Designing a nanobody against organic hydroperoxide resistance protein

The target is organic hydroperoxide resistance protein, a bacterial enzyme that detoxifies organic peroxides.

Target sequence: MTIDVVYTTQSTATGGGRDGHVRSDDGRIDLDTRPPKELGGSGEGTNPEQLFSAGYAGCFLSALRLVAGKAKVKLDDATDVTVQIGIGKDSSDGGFGLTATIVGYLPGLDQSVASDLVEAAHEVCPYSKATRGNIDVDVSVKV

Starting nanobody: DVQLVESGGGLVQPGGSLRLSCAASESISGIIFLAWYRQGPGEQRELVAVIVGPHVKIYADSVKGRFTISRDNAKNMVYLLMSNLRPEDTAVYYCNRDDKEPWGQGTQVTVSS

Modelled complex:
């Protein structure tokens, strides 16, 4: 697979990483990082899992709208995508890894149509392509 | 632009089967959306089936369960296997990637006793 790059951006982390700061070059991301309370931190900042979930949700919804348009299916304005990211111990190598669950909310559609669209979105979404074959991504839909 | 050439149409009886072929002038392995459309006499062109990537297939209600879209990236081909054909399936069938110009000549399917 070869990518013809049309857009590049970057972000810089400083301090402790998970207890520090992250900033994109254009300043549109400019956030303190703090470990969540569940992992012994203050919880008064963002974390890498939140940032991954936000990017993935936005990317996935964009892919969903694209595939719906190609299939001539109109999506209700209330359509949304939720991406849940877990982090934990990987029993296969003793390190840490991620889990992902994606739920598409496609009100007003037949269940089978909505499911086909979400599967198609998962096929074309760049974040889904990046994770495929590496982590388990559980994808479901509600109408 | 990729040129798509349709073939495989013909005259069949109700209940019959046909396989339509769409030959691409360039590699289709990088094309995410490939679709079949049809246009009956005096009608507007309508979507029949779309294949998204290698696996996901979406069909118009009128053909679901009877038609199967597929792609063969190694041969640069898209197929439409039509089963249990009905007179209302009579149309010129077109292969396209984005529901936009250029369109091929299409291939005529006529279902008649």
């Amino acid at each position: 697979m070869t990518i013809d790059v049309v857009y590049t951006t970057q972000s810089t982390a400083t301090g402790g990483g998970r207890d520090g700061h992250v900033r994109s070059d254009d300043g549109r991301i400019d956030l303190d990082t703090r470990p969540p309370k569940e992992l012994g931190g203050s919880g008064e900042g963002t974390n890498p899992e939140q940032l991954f979930s936000a990017g993935y949700a936005g990317c996935f919804l964009s892919a969903l709208r694209l595939v719906a348009g190609k299939a001539k299916v109109k999506l209700d304005d209330a359509t949304d995508v939720t991406v849940q990211i877990g982090i934990g111990k990987d029993s296969s190598d003793g390190g840490f890894g991620l889990t992902a669950t994606i739920v598409g909310y496609l009100p007003g559609l037949d269940q089978s149509v909505a499911s086909d669209l979400v599967e198609a979105a998962h096929e074309v979404c760049p974040y889904s392509k990046a994770t495929r074959g590496n982590i388990d991504v559980d994808v479901s839909v509600k109408v | 632009d990729v040129q798509l050439v349709e073939s495989g149409g013909g005259l069949v009886q109700p209940g019959g089967s046909l396989r339509l072929s769409c030959a691409a002038s360039e590699s289709i392995s990088g094309i995410i959306f490939l679709a079949w459309y049809r246009q009956g006499p005096g009608e507007q062109r309508e979507l029949v089936a779309v294949i998204v990537g290698p696996h996901v297939k979406i069909y118009a209600d009128s053909v679901k369960g009877r038609f199967t879209i597929s792609r063969d990236n190694a041969k640069n081909m898209v197929y439409l296997l039509m089963s249990n054909l009905r007179p209302e399936d009579t149309a010129v069938y077109y292969c396209n990637r984005d529901d936009k110009e250029p369109w091929g000549q299409g291939t005529q399917v006529t279902v008649s006793s």

The site is mostly helical. On the target, L66, V67, A71, V113, L117, A120 and V124 offer nonpolar surface, K70, K72 and R132 are positive, and D116, E119 and E123 are negative. Numbering runs sequentially along each chain and follows no antibody scheme. All structures and changes in binding here are computed predictions, not measurements.

At the start, the binder's CDR1 places I32 against target V124 and F33 against L66, V67 and K70. Framework L47 meets target A71 and K72, CDR2 lies along A71, E119, A120 and E123, and D98 and D99 of CDR3 form salt bridges with K70 and K72 respectively. Every change is made in the binder and judged against the current lead, initially this design.

Trial 1. What happens with F33Y in CDR1 and V56R in CDR2? Result: the variant ranks worse. F33 originally rests on target L66, V67 and K70, and V56 on E119 and A120. The changes add a hydroxyl and a long, charged side chain, but the variant cannot be placed reliably, so its contacts are unknown.

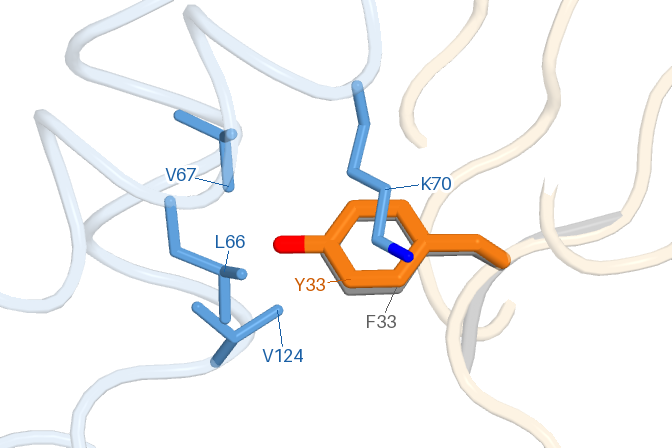
F33Y laid onto the earlier pose near target L66, V67, K70 and V124, with the old side chain gray, the new one orange and target residues blue. Dashes in these pictures mark polar contacts in a single prediction; the discussion ignores those that don't recur across predictions.

Trial 2. How do V52L in CDR2 and D99Y in CDR3 fare? Result: predicted affinity decreases. Before the changes, V52 touches target A120 and D99 pairs with K72. No dependable pose emerges afterward. Leucine needs more room and tyrosine gives up the negative charge, so either could contribute.

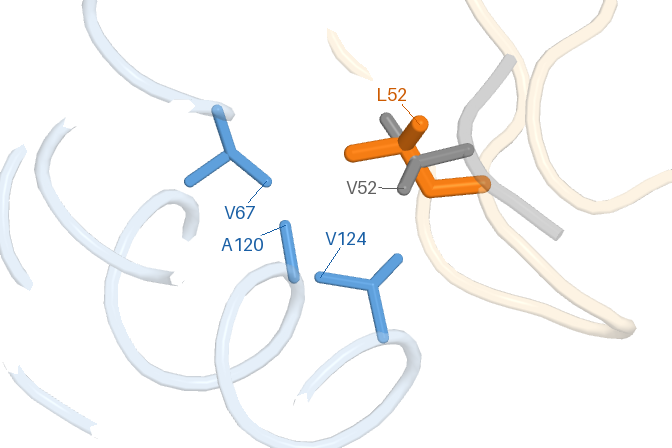
V52L near target V67, A120 and V124.

Trial 3. What about F33L in CDR1 with D99K in CDR3? Result: the pair is predicted to impair binding. Leucine removes the ring beside target L66 and V67, and lysine replaces K72's acidic partner with a like charge. Repulsion is plausible, but the pose is too uncertain to show it.

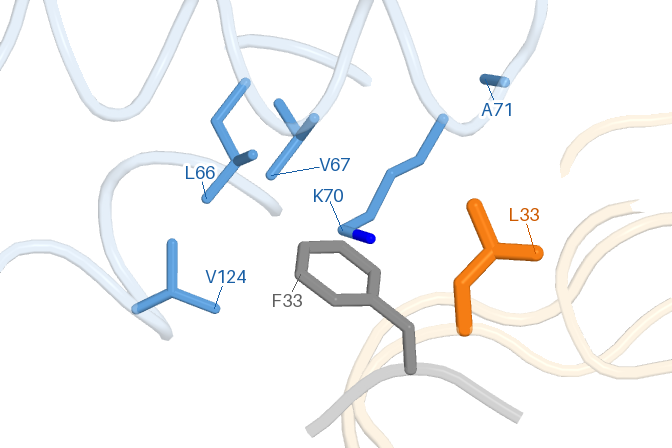
F33L near target L66, V67, K70, A71 and V124.

Trial 4. Suppose F33Y is paired with P54I in CDR2? Result: this variant ranks worse. P54 lies against target E123 in the current lead, and replacing proline may loosen the loop. With no trustworthy placement, its effect cannot be separated from the tyrosine's.

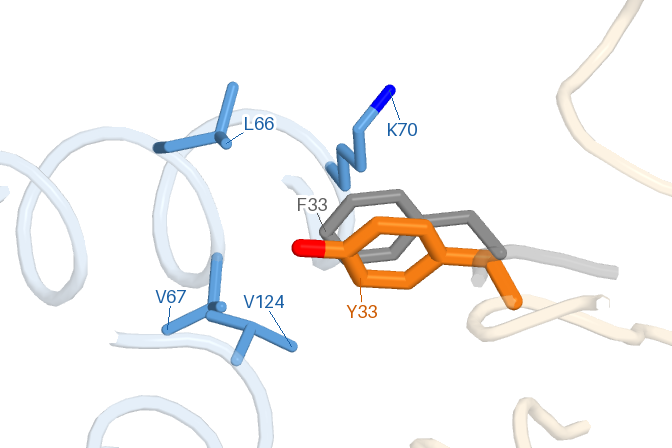
F33Y beside target L66, V67, K70 and V124.

Trial 5. What follows from F33T in CDR1 and G53K in CDR2? Result: predicted affinity decreases. Threonine offers target L66 and V67 much less nonpolar surface than phenylalanine. G53 only grazes target E123, and the unresolved pose leaves open whether lysine reaches it.

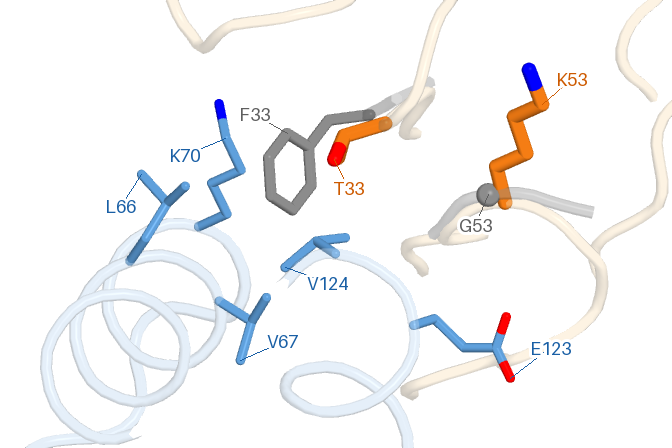
F33T and G53K with target L66, V67, K70, E123 and V124.

Trial 6. How does a change in each CDR play out, with F33Y, I58V and D98N? Result: the combination ranks worse, so the starting design remains the current lead. Valine shortens the side chain touching target A71, and asparagine removes the charge paired with K70. Again, no reliable structure shows which matters.

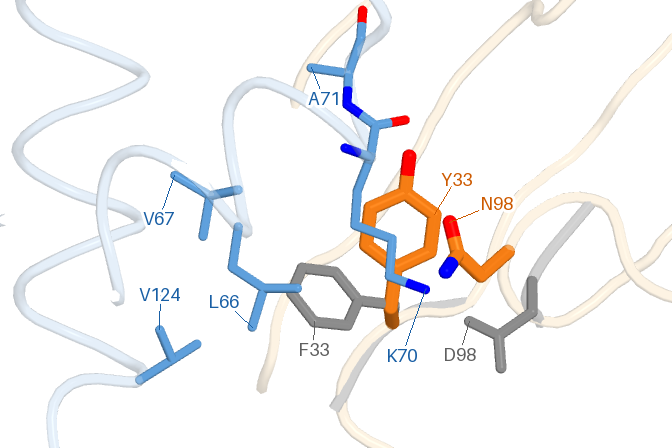
F33Y and D98N laid onto the earlier pose near target L66, V67, K70 and A71.

Trial 7. What do V50I in CDR2 and D99E in CDR3 do? Result: predicted affinity increases greatly, and this becomes the current lead. V50 has no consistent target contact, whereas I50 reaches K70. E99 keeps the salt bridge to target K72 with a longer side chain. Elsewhere, binder I58 gains contact with D116 and I32 leaves V124. Extra reach may improve the fit, though neither change is tested alone.

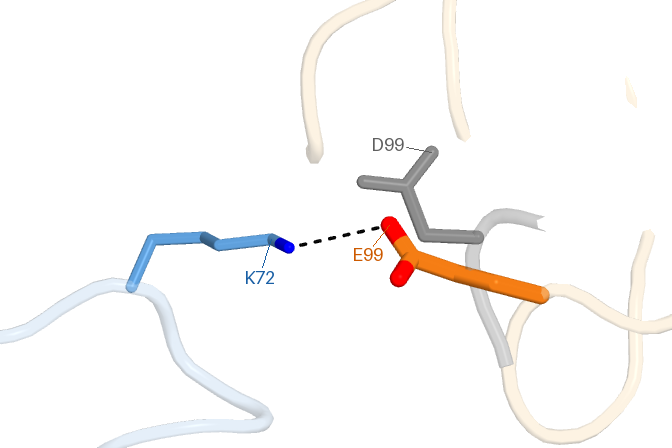
D99E beside target K72.

Trial 8. What if CDR2 takes two lysines, G53K and H55K? Result: the variant ranks worse and is dropped. G53 and H55 each brush target E123. Afterward K53 still only brushes it, and K55 has no lasting target contact. The added charges find no salt bridge, which may leave nothing to offset their cost.

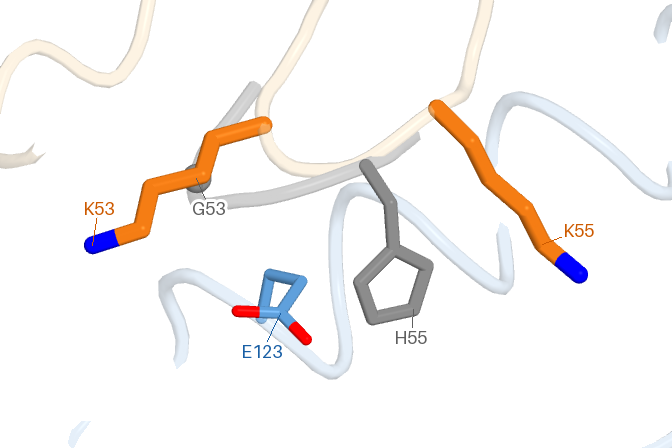
G53K and H55K near target E123.

Trial 9. How does CDR2 respond to P54E, H55K and I58M? Result: these changes are predicted to improve binding, and all enter the current lead. Positions 54 and 55 only skim target E123, before and after. M58 touches target A71, D116 and L117, as I58 does, and binder I32 regains V124. Flexible methionine may fit its nonpolar neighbors more closely, but the contacts do not clearly explain the gain.

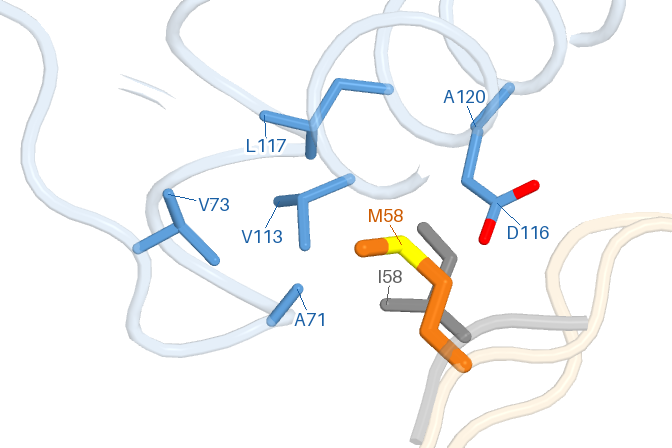
I58M among target A71, V73, V113, D116, L117 and A120.

Trial 10. What comes of G53K in CDR2 with D98T in CDR3? Result: the variant ranks better and becomes the current lead. Where G53 has no stable contact, K53 lies against target E123 and forms a salt bridge, despite the like charge of target R132 nearby. T98 stays against K70, trading a salt bridge for a hydrogen bond, while binder I32 loses V124. The new bridge may contribute, but its absence in trial 8 suggests that it depends on the surrounding residues.

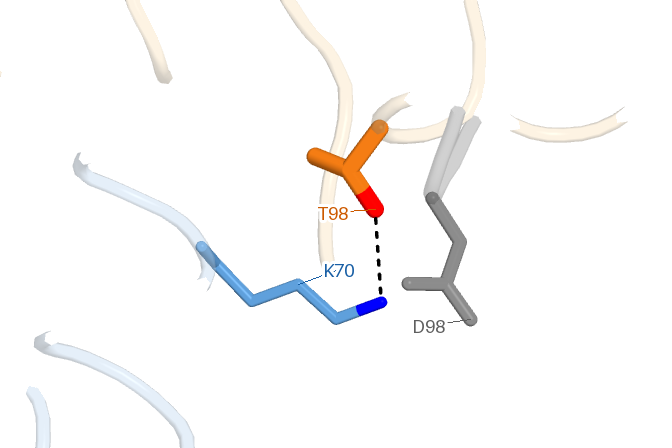
D98T beside target K70.

Trial 11. Where do F33V in CDR1 and K53R and K57S in CDR2 take the design? Result: predicted affinity decreases sharply. In the current lead, F33 covers target L66, V67 and K70, K53 pairs with E123, and K57 grazes D116. The variant has no credible pose. Losing the ring is one possible cause, but the other changes cannot be excluded.

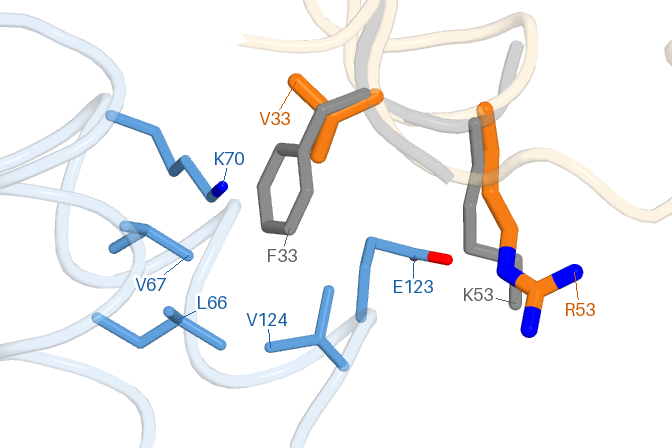
F33V and K53R laid onto the earlier pose near target L66, V67, K70, E123 and V124.

Trial 12. What if I50V and M58I in CDR2 and T98D in CDR3 restore the starting residues? Result: the variant ranks far worse. V50 keeps target A71 but loses K70, and I58 keeps A71 and D116 but loses L117. D98 swaps the hydrogen bond to K70 for a salt bridge. Binder K55 also gains a bridge to target E123, and binder K64 a hydrogen bond to target S112. These polar gains apparently cannot make up for the lost packing.

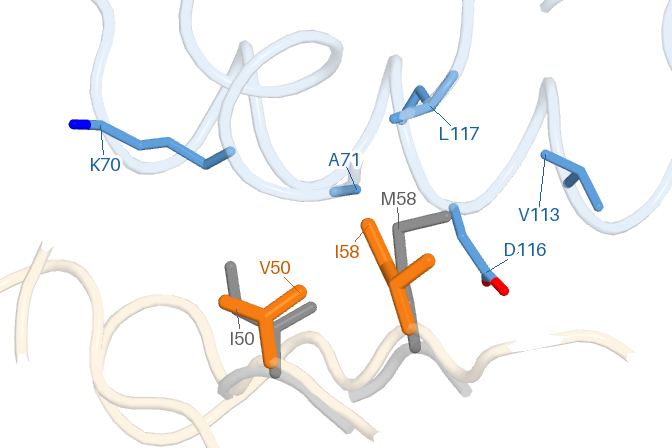
M58I and I50V with target K70, A71, V113, D116 and L117.

Trial 13. How does F33Y in CDR1 combine with I50V in CDR2? Result: together they are predicted to impair binding. Y33 retains target V67 and K70 but loses L66, V50 again loses K70, and binder K53 no longer forms its bridge with E123. The hydroxyl may suit this nonpolar patch poorly, although the smaller valine could share the blame.

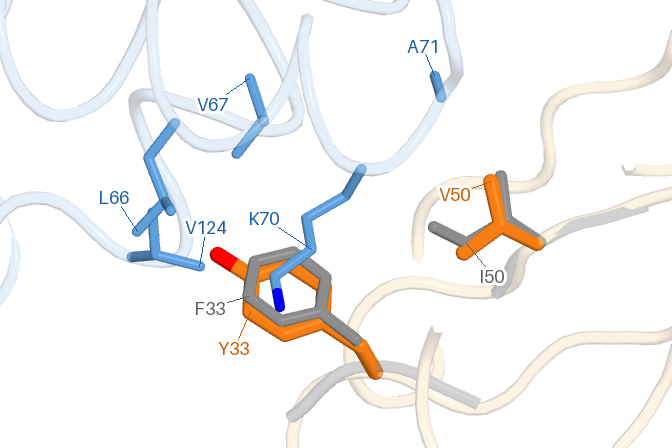
F33Y and I50V with target L66, V67, K70, A71 and V124.

Trial 14. What is the effect of K53N and V56H in CDR2? Result: predicted affinity decreases steeply. N53 makes a hydrogen bond to target E123 in place of the salt bridge. H56 keeps valine's contacts with D116, E119 and A120 and adds a hydrogen bond to the D116 backbone. However, binder I50 loses A71 and V52 loses A120, perhaps because the larger ring displaces the loop.

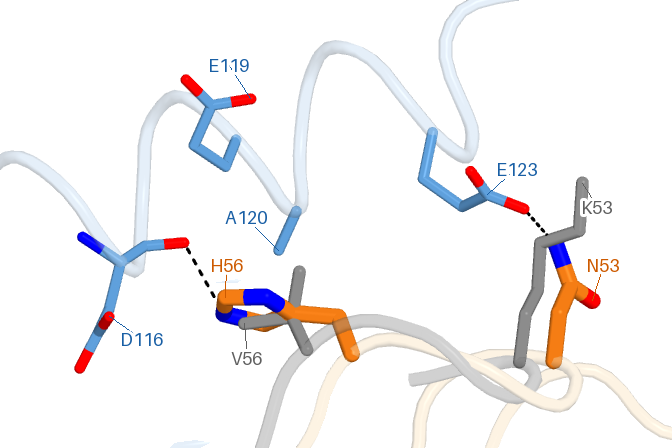
V56H and K53N with target D116, E119, A120 and E123.

Trial 15. How do K53G and M58I in CDR2 fare with T98D in CDR3? Result: the variant ranks far worse. G53 makes only glancing contact with target E123, I58 loses L117, and D98 returns to a salt bridge with K70. Binder I32 recovers V124, but that seems a poor exchange for the lost E123 bridge and packing.

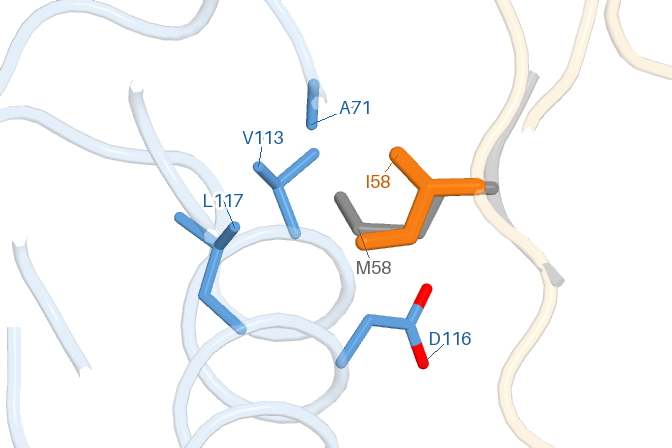
M58I near target A71, V113, D116 and L117.

The best design is the one from trial 10. It ranks far better than the start, has a confidently predicted interface, and carries V50I, G53K, P54E, H55K, I58M, D98T and D99E.

Final sequence: DVQLVESGGGLVQPGGSLRLSCAASESISGIIFLAWYRQGPGEQRELVAIIVKEKVKMYADSVKGRFTISRDNAKNMVYLLMSNLRPEDTAVYYCNRTEKEPWGQGTQVTVSS

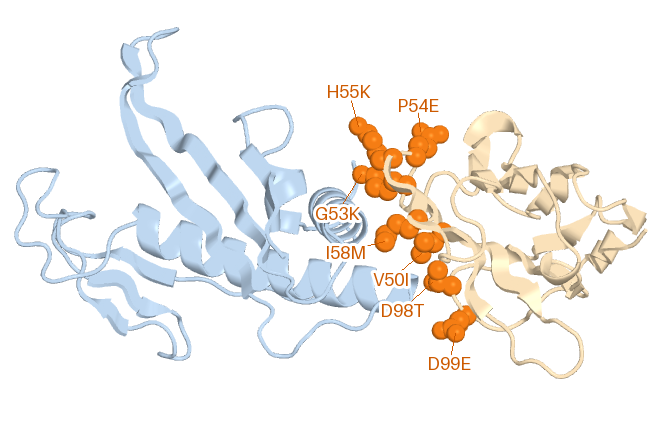
The whole final complex, with the target pale blue, the binder pale orange and side chains that differ from the start as orange spheres.

What does this target want from a binder? Because changes always come in groups, each preference is an inference. The predictions favor a nonpolar core: phenylalanine at binder position 33 against target L66, V67 and K70, isoleucine at 50 against K70 and A71, and methionine at 58 reaching A71, D116 and L117. Binder L47 covers target A71 and K72, and compact valines at 52 and 56 suit the surface around A120.

Around that core, the predictions favor glutamate at binder position 99 for target K72, a small hydrogen-bonding threonine at 98 for K70, and lysine at 53 where it can pair with E123. Binder K55 also touches E123, while the role of E54 is unclear. They argue against replacing F33, shrinking I50, enlarging V52 or V56, removing the acid at 99, or gaining polar contacts at the expense of close packing.